# Tuning a nanobody against TsaE from Bacteroidota

The starting design was a 115-residue nanobody that sat with its CDR2 along the N-terminal strand and neighbouring helix of TsaE, a tRNA threonylcarbamoyladenosine biosynthesis protein from Bacteroidota. Every complex described here was modelled and every binding outcome predicted from those models, so nothing was measured.

Target sequence: MDYSIEYDLDDIGELASTLVQKADSKVLLFYGEMGVGKTTLIKSMVKSMGGHVSATSPTFSLVNEYPVKDDLVYHFDFYRINDPLEALDIGFEDYLGSGHWIFIEWPDIIEVLLPDEVVKIFLNQGKNRSRALDLELVNSN

Starting nanobody: EVQLVESGGGLVQAGESLRLSCAASGSLSGISFVGWYRQPPGKQREGVAAIIGGRIRIYAESVKGRFAISKANAKNTVYLQMNSLRPEDTAVYYCKVYINEVDYWGQGTQVTVSS

Predicted structure:
């Protein structure tokens, strides 16, 4: 079940809420070029889930933890790694097994470690304030 | 309470275009969802395109780049521009709006695309 979504940056809060509602897996992969808005969208999604994103909270360089209503979001950024073993070294498999939300930027290098049932979000480079993304949901059976 | 009337369907050849209209008979002020759905022969109804929050547009991947949803608020009308039509686009097309936690559906308009 694949969708294409067109939005304006002023509507990112409504988009974020929509993506959380549509997601049929708690493991979400965010694809797109540097500066396309992956992190901004993730923070808006955390906010829509009742969370607060603070720049002053201590985190590991590869993972951030955001408390949300009755749950957690683990936010991974794999931009700087070159080997999937670096993700395993920080216990990535334990995060995947936690039952909490897993949001992953730059997932290409660690795709071999991922479960089959994931949501994929492909952000496209936009012009001015217009943006588009492609959404790949897990097929419902 | 709200009535929706679809129009603009018909028989066309593959590669041609159609524009569907959905006129609402009641007030649509402040609606946050309008959408087009279709039911292909012998299949379940499926989502095609929607506008959420007035400006967010969602498309099924199968129609991306070929279909465009739009809304004319002054006319209480929603449009679906369908370009590069294919035989698999053959279906009854339905308009839906969501107002005050209630879904309102039109009666549908037939689109038939011959090869």
């Amino acid at each position: 079940m694949d969708y294409s979504i067109e939005y304006d940056l002023d509507d990112i809060g409504e988009l974020a809420s929509t993506l959380v509602q549509k997601a049929d897996s708690k493991v979400l992969l965010f694809y797109g070029e540097m500066g396309v808005g992956k992190t901004t969208l993730i923070k808006s999604m955390v906010k829509s889930m009742g969370g607060h994103v603070s720049a002053t909270s201590p985190t590991f360089s590869l993972v951030n933890e955001y408390p949300v209503k009755d749950d957690l979001v683990y936010h991974f950024d794999f931009y700087r790694i070159n080997d999937p073993l670096e993700a395993l070294d920080i216990g990535f498999e334990d995060y995947l097994g936690s039952g909490h939300w897993i949001f992953i930027e730059w997932p290409d290098i660690i795709e071999v470690l991922l479960p089959d049932e994931v949501v994929k979000i492909f952000l496209n480079q936009g012009k001015n304030r217009s943006r588009a993304l492609d959404l790949e949901l897990v097929n419902s059976n | 309470e709200v009535q929706l009337v679809e129009s603009g369907g018909g028989l066309v050849q593959a590669g041609e275009s159609l524009r569907l209209s959905c006129a609402a008979s009641g007030s649509l002020s402040g609606i946050s969802f309008v959408g087009w759905y279709r039911q292909p022969p012998g299949k379940q109804r499926e989502g095609v395109a929607a506008i959420i929050g007035g400006r967010i547009r969602i498309y099924a991947e199968s129609v991306k780049g070929r279909f465009a949803i739009s809304k004319a608020n002054a006319k209480n009308t929603v449009y679906l521009q369908m370009n590069s039509l294919r035989p698999e686009d053959t279906a009854v097309y339905y308009c839906k709006v969501y107002i005050n936690e209630v879904d309102y559906w039109g009666q549908g308009t037939q689109v038939t695309v011959s090869s």

Numbering runs sequentially along each chain, with no antibody scheme. The backbones of binder R57, Y59 and E61 hydrogen-bonded to those of target E6, S4 and D2 respectively, as in paired β-strands. Binder I58 lay against target Y3 and I5, and binder I56 against target D11, E14 and L15. On the flanks, salt bridges joined binder R55 to target D11 and binder K64 to target D134.

## 1. R57->K/Y98->E

The first trial, R57->K/Y98->E, was predicted to strengthen binding, and both mutations were carried forward. In CDR2, lysine kept the backbone hydrogen bond to target E6 as well as the positive charge. In CDR3, neither tyrosine nor glutamate held a lasting contact with the target. The contacts did not explain the gain, and neither mutation can be credited alone.

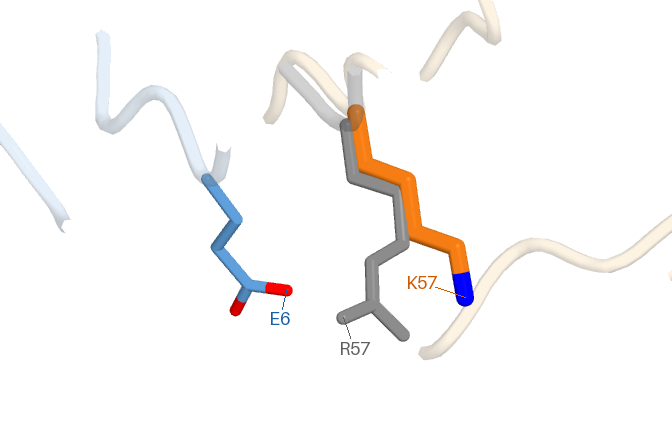
R57->K beside target E6, with the old side chain in gray, the new one in orange and the target in blue. In every panel, a dashed line is a polar contact in that particular model; the text goes by what most predictions agree on, which may be fewer bonds.

## 2. I56->M/K57->H

With I56->M/K57->H, the modelled interaction got weaker than in the best design so far, and the pair was dropped. Methionine still met target E14 and L15 but traded D11 for I5 and Y7, while histidine preserved the backbone bond to target E6. Binder R55 gained a salt bridge to target D10, and binder Y59 lost its packing against target E6. The new contacts evidently did not compensate, though either mutation could have caused the loss.

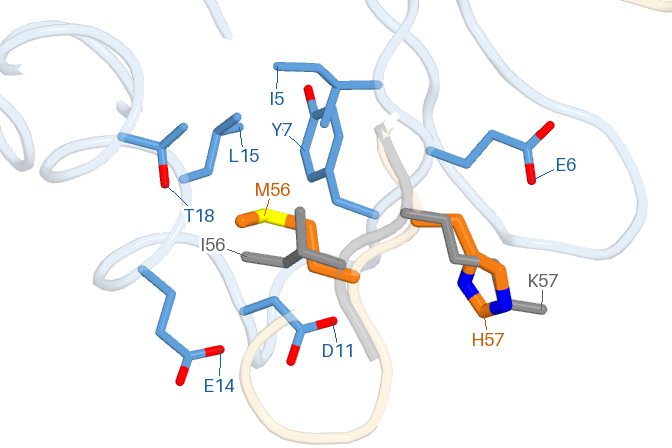
I56->M/K57->H among target I5, E6, Y7, D11, E14 and L15.

## 3. Y59->F

Y59->F was expected to leave affinity about the same and was not kept. Phenylalanine reproduced both the backbone bond to target S4 and the packing against target E6, suggesting that the tyrosine hydroxyl contributed little at this end of CDR2.

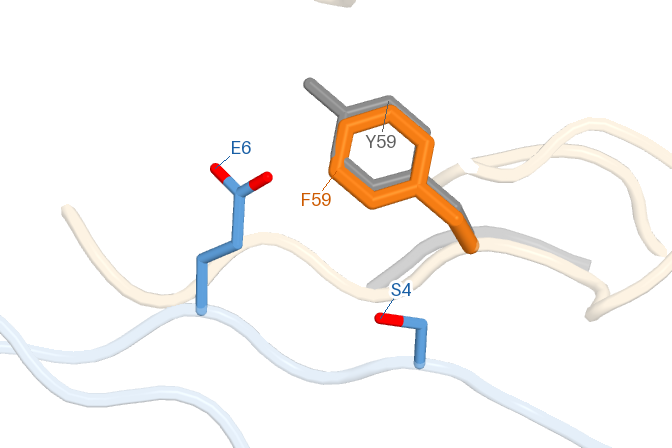
Y59->F next to target S4 and E6.

## 4. I56->L/Y59->L

The I56->L/Y59->L variant was predicted to bind far worse and was discarded. Binder I56 had rested against target D11, E14 and L15, and binder Y59 against target E6, but the variant could not be placed reliably. Leucine branches differently from isoleucine and lacks tyrosine's flat ring, so a change of shape at either site may have mattered.

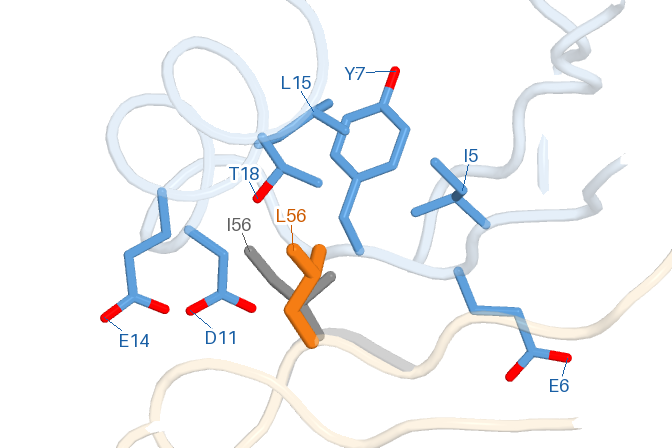
The I56->L mutation with target I5, Y7, D11, E14, L15 and T18.

## 5. I58->W/Y59->E

Combining I58->W/Y59->E was predicted to diminish binding sharply, so neither was retained. No dependable binding arrangement emerged. Tryptophan may have been too bulky for the space isoleucine occupied against target Y3 and I5, and glutamate may have been repelled by target E6, but the trial did not separate these possibilities.

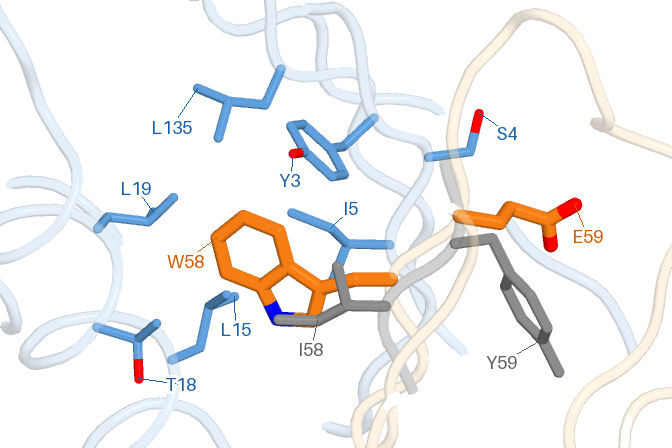
I58->W/Y59->E with target Y3, S4, I5, L15, T18, L19 and L135.

## 6. G53->K

After G53->K, the modelled interaction was essentially unchanged, and glycine stayed. This CDR2 glycine had only grazed target E14, whereas lysine lay against it. Despite the opposite charges, no salt bridge appeared, and the added contact brought no clear benefit.

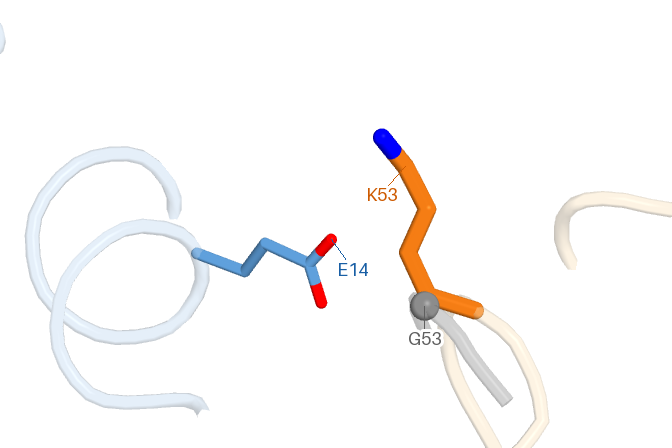
G53->K beside target E14.

## 7. Y59->H

The Y59->H variant was predicted to bind about as well as the best design so far and did not replace it. Histidine held the backbone bond to target S4 but gave up the packing against target E6, while binder I52 picked up contact with target T18. The loss and the gain may have offset each other.

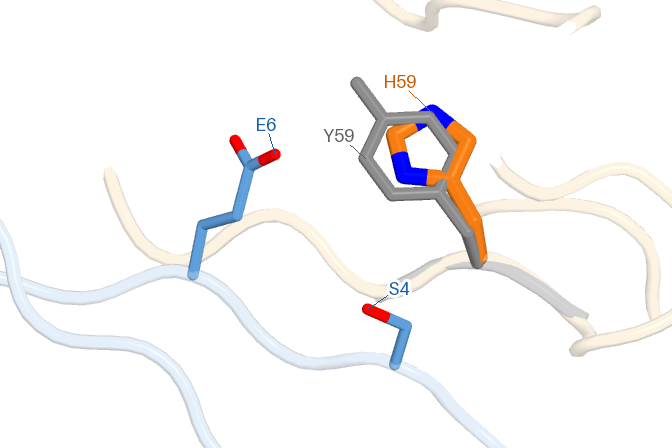
Y59->H alongside target S4 and E6.

## 8. I56->V

I56->V was expected to reduce affinity, so isoleucine remained. Valine, one carbon smaller, touched target Y7 but no longer D11, E14 or L15. It was probably too short to reach the helix while the neighbouring backbone stayed paired with the target strand.

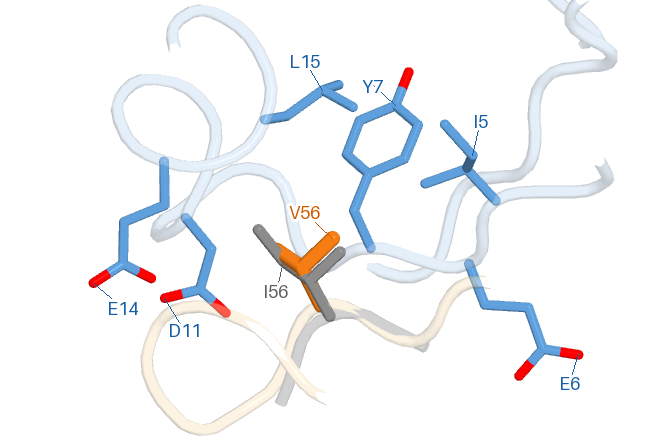
I56->V among target I5, Y7, D11, E14 and L15.

## 9. S32->K/I58->V

S32->K/I58->V was predicted to boost binding, and both joined K57 and E98 in the best design so far. In CDR1, serine had made no lasting contact, and lysine only brushed target E14. In CDR2, valine kept isoleucine's contacts with target Y3 and I5. A positive charge near the acidic helix surface may have helped, as may a compact, strand-favouring valine, but their effects were not isolated.

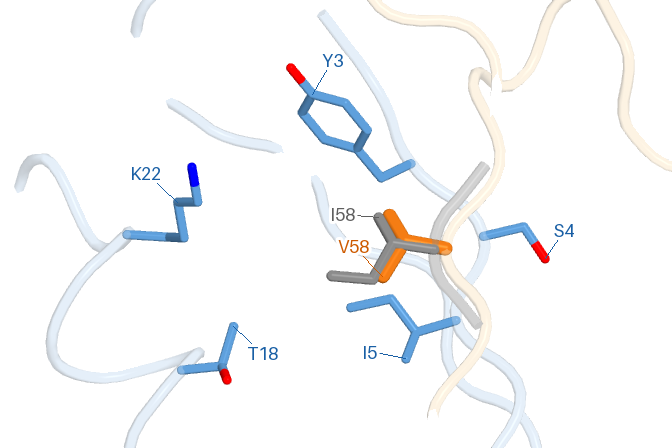
The I58->V mutation with target Y3, S4, I5, T18 and K22.

## 10. I56->L

On its own, I56->L was predicted to weaken binding and was set aside. Leucine kept target L15 and reached I5, Y7 and T18, but lost D11 and E14. Since leucine and isoleucine are the same size, shape was the likely issue. The methionine and valine variants had also lost contact between position 56 and target D11.

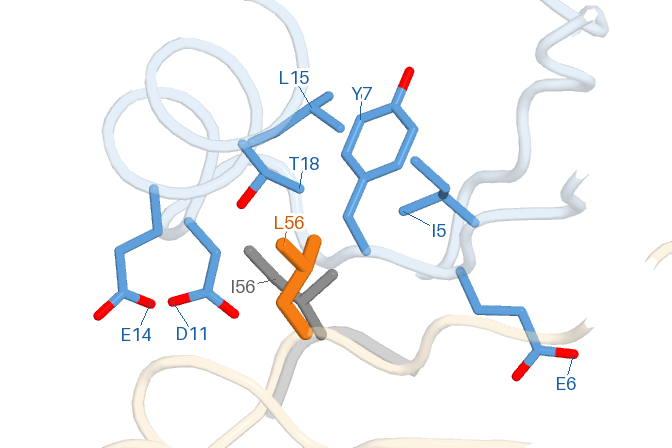
I56->L surrounded by target I5, Y7, D11, E14, L15 and T18.

## 11. Y59->H

Tried again, now alongside K32 and V58, Y59->H was expected to enhance affinity and was carried forward. As before, histidine kept the backbone bond to target S4 and let go of E6, and binder I52 met target T18. This time binder A60 also settled against target Y3, while binder K64 lost its salt bridge to target D134.

The neighbouring valine may have let the strand sit slightly differently. Whatever the cause, a mutation that was neutral in one background was favourable in another.

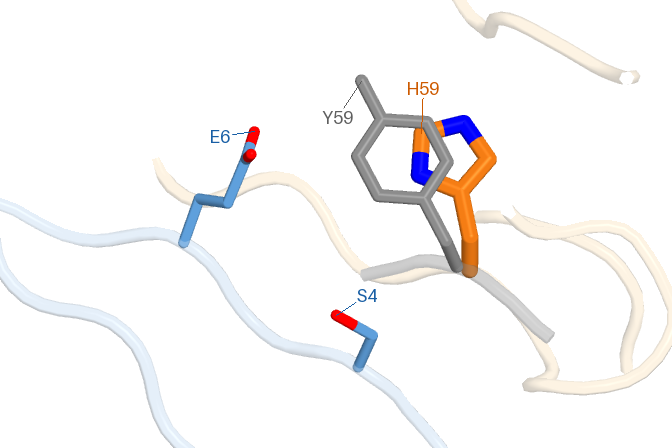
Y59->H shown with target S4 and E6.

## 12. I52->K/R55->F

The modelled interaction got much weaker with I52->K/R55->F, and both were rejected. Binder I52 had contacted target T18 and binder R55 had formed a salt bridge with target D11, but the variant had no trustworthy placement. Phenylalanine cannot make that salt bridge, and lysine put a charge where a hydrophobic side chain had packed. Either could have been costly.

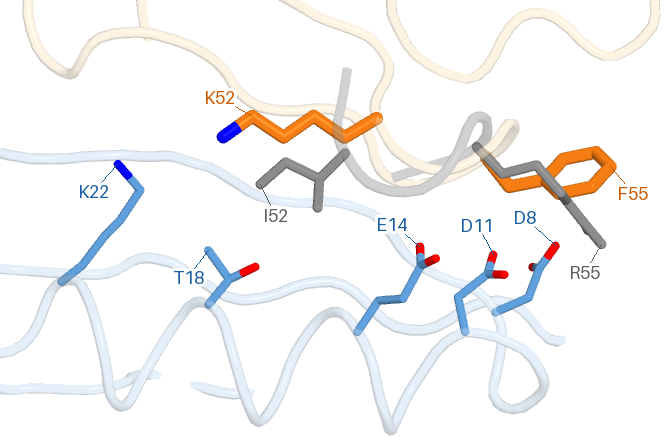
I52->K/R55->F with target D8, D11, E14, T18 and K22.

## 13. I56->Y

I56->Y was predicted to weaken binding severely and was not kept. Isoleucine had been nestled among target Y7, D11, E14 and L15, whereas the tyrosine complex was too uncertain to read contacts from. A large ring probably could not fit a site where even modest changes of shape had fared poorly.

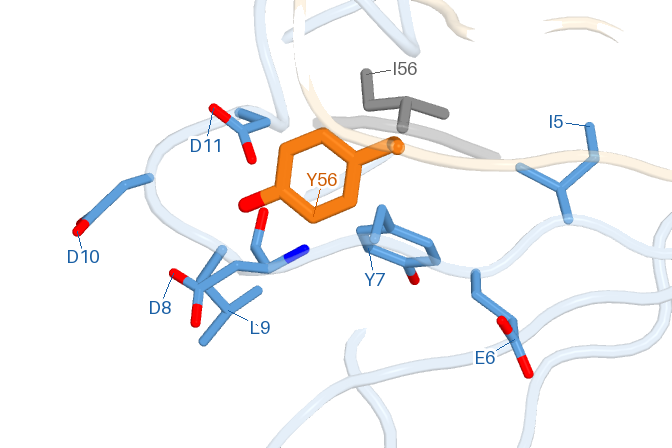
I56->Y, laid onto the earlier design's pose, with target I5, E6, Y7, D8, L9, D10 and D11.

## 14. K57->H

K57->H alone was expected to reduce affinity greatly, so lysine stayed. Lysine had bonded to target E6 through its backbone, and the variant found no well-defined position. A backbone contact does not explain such sensitivity. Arginine and lysine are both long and positive, so the shorter, mostly neutral histidine may have suited this acidic region less well.

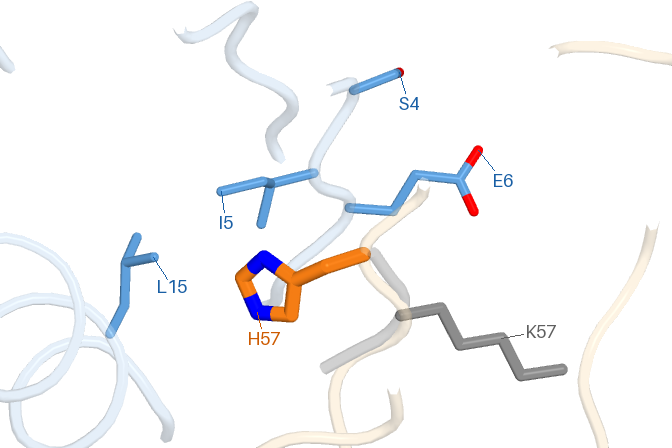
K57->H, laid onto the earlier design's pose, with target S4, I5, E6 and L15.

## 15. G53->H/H59->F

G53->H/H59->F left predicted binding about level, and the best design so far stood. Where glycine had only skimmed target E14, histidine rested against it and hydrogen-bonded to target T18. Phenylalanine kept the backbone bond to target S4 and restored packing against E6. Binder K64 regained its salt bridge to target D134, but binder A60 lost target Y3. Once again, added contacts did not amount to a predicted gain.

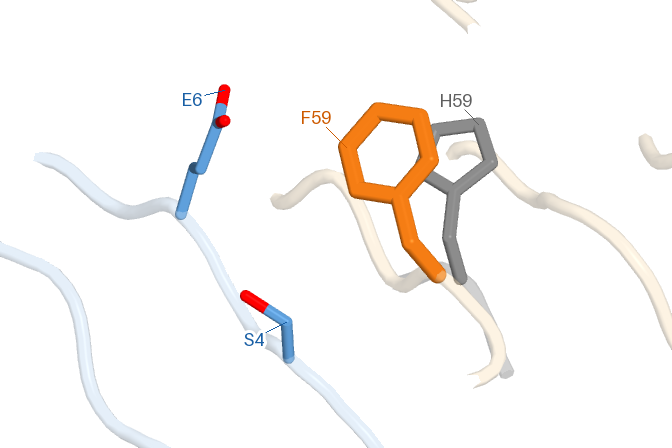
The H59->F mutation beside target S4 and E6.

## 16. G54->D

G54->D was predicted to strengthen binding by a large margin and was kept. Neither glycine nor aspartate at this CDR2 position made a lasting target contact. Elsewhere, binder F33 gained packing against target K22, and binder E61 against target M1. Aspartate may have restrained the flexible loop and shifted how the nanobody sat, though no direct contact accounts for the effect.

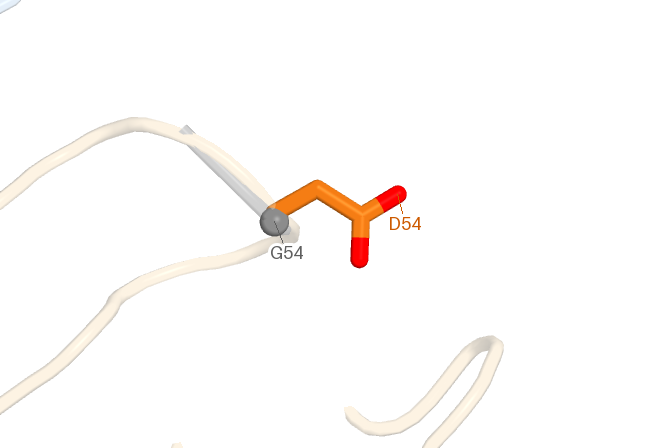
G54->D, with no target residue close enough to be drawn.

## The final design and what the target wants

The overall best design came from trial 16. It carried S32->K/G54->D/R57->K/I58->V/Y59->H/Y98->E and was predicted to bind far better than the start, with a confidently modelled interface.

Final nanobody: EVQLVESGGGLVQAGESLRLSCAASGSLSGIKFVGWYRQPPGKQREGVAAIIGDRIKVHAESVKGRFAISKANAKNTVYLQMNSLRPEDTAVYYCKVEINEVDYWGQGTQVTVSS

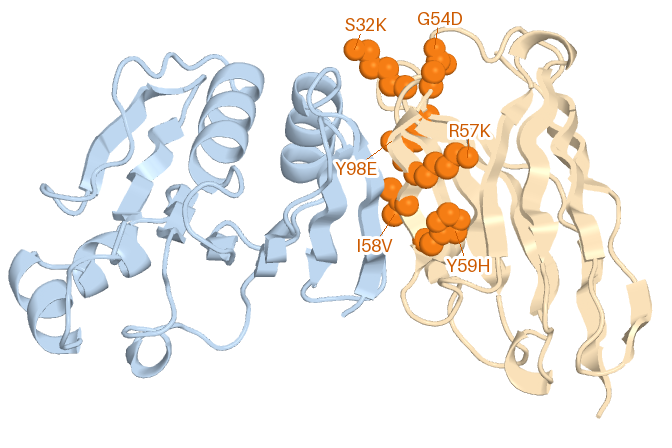
The whole final complex, with the target in pale blue, the binder in pale orange and the side chains that differ from the start as orange spheres.

The predictions favor a binder that pairs with the target's N-terminal strand, using the backbone at positions 57, 59 and 61 to bond to target E6, S4 and D2. They favor isoleucine at binder position 56, against target Y7, D11, E14 and L15, and a small branched hydrophobe at 58, against target Y3 and I5. Binder position 57 did best with a long positive side chain. Position 59 accepted tyrosine, phenylalanine or histidine, with histidine ahead of tyrosine once K32 and V58 were present.

Around that core, the predictions favor aspartate at binder position 54 and, less certainly, keeping binder I52 against the helix and R55 paired with target D11. In the final model, binder F33 and E98 also engaged target K22, through packing and a salt bridge respectively, and E98 hydrogen-bonded to target Q21, although neither position was tested alone.

The predictions argue against replacing binder I56 or putting histidine at 57. Tryptophan at 58, leucine or glutamate at 59, and I52->K/R55->F also look risky, though that evidence came only from paired mutations. Larger side chains at 53 added contacts without improving predicted binding.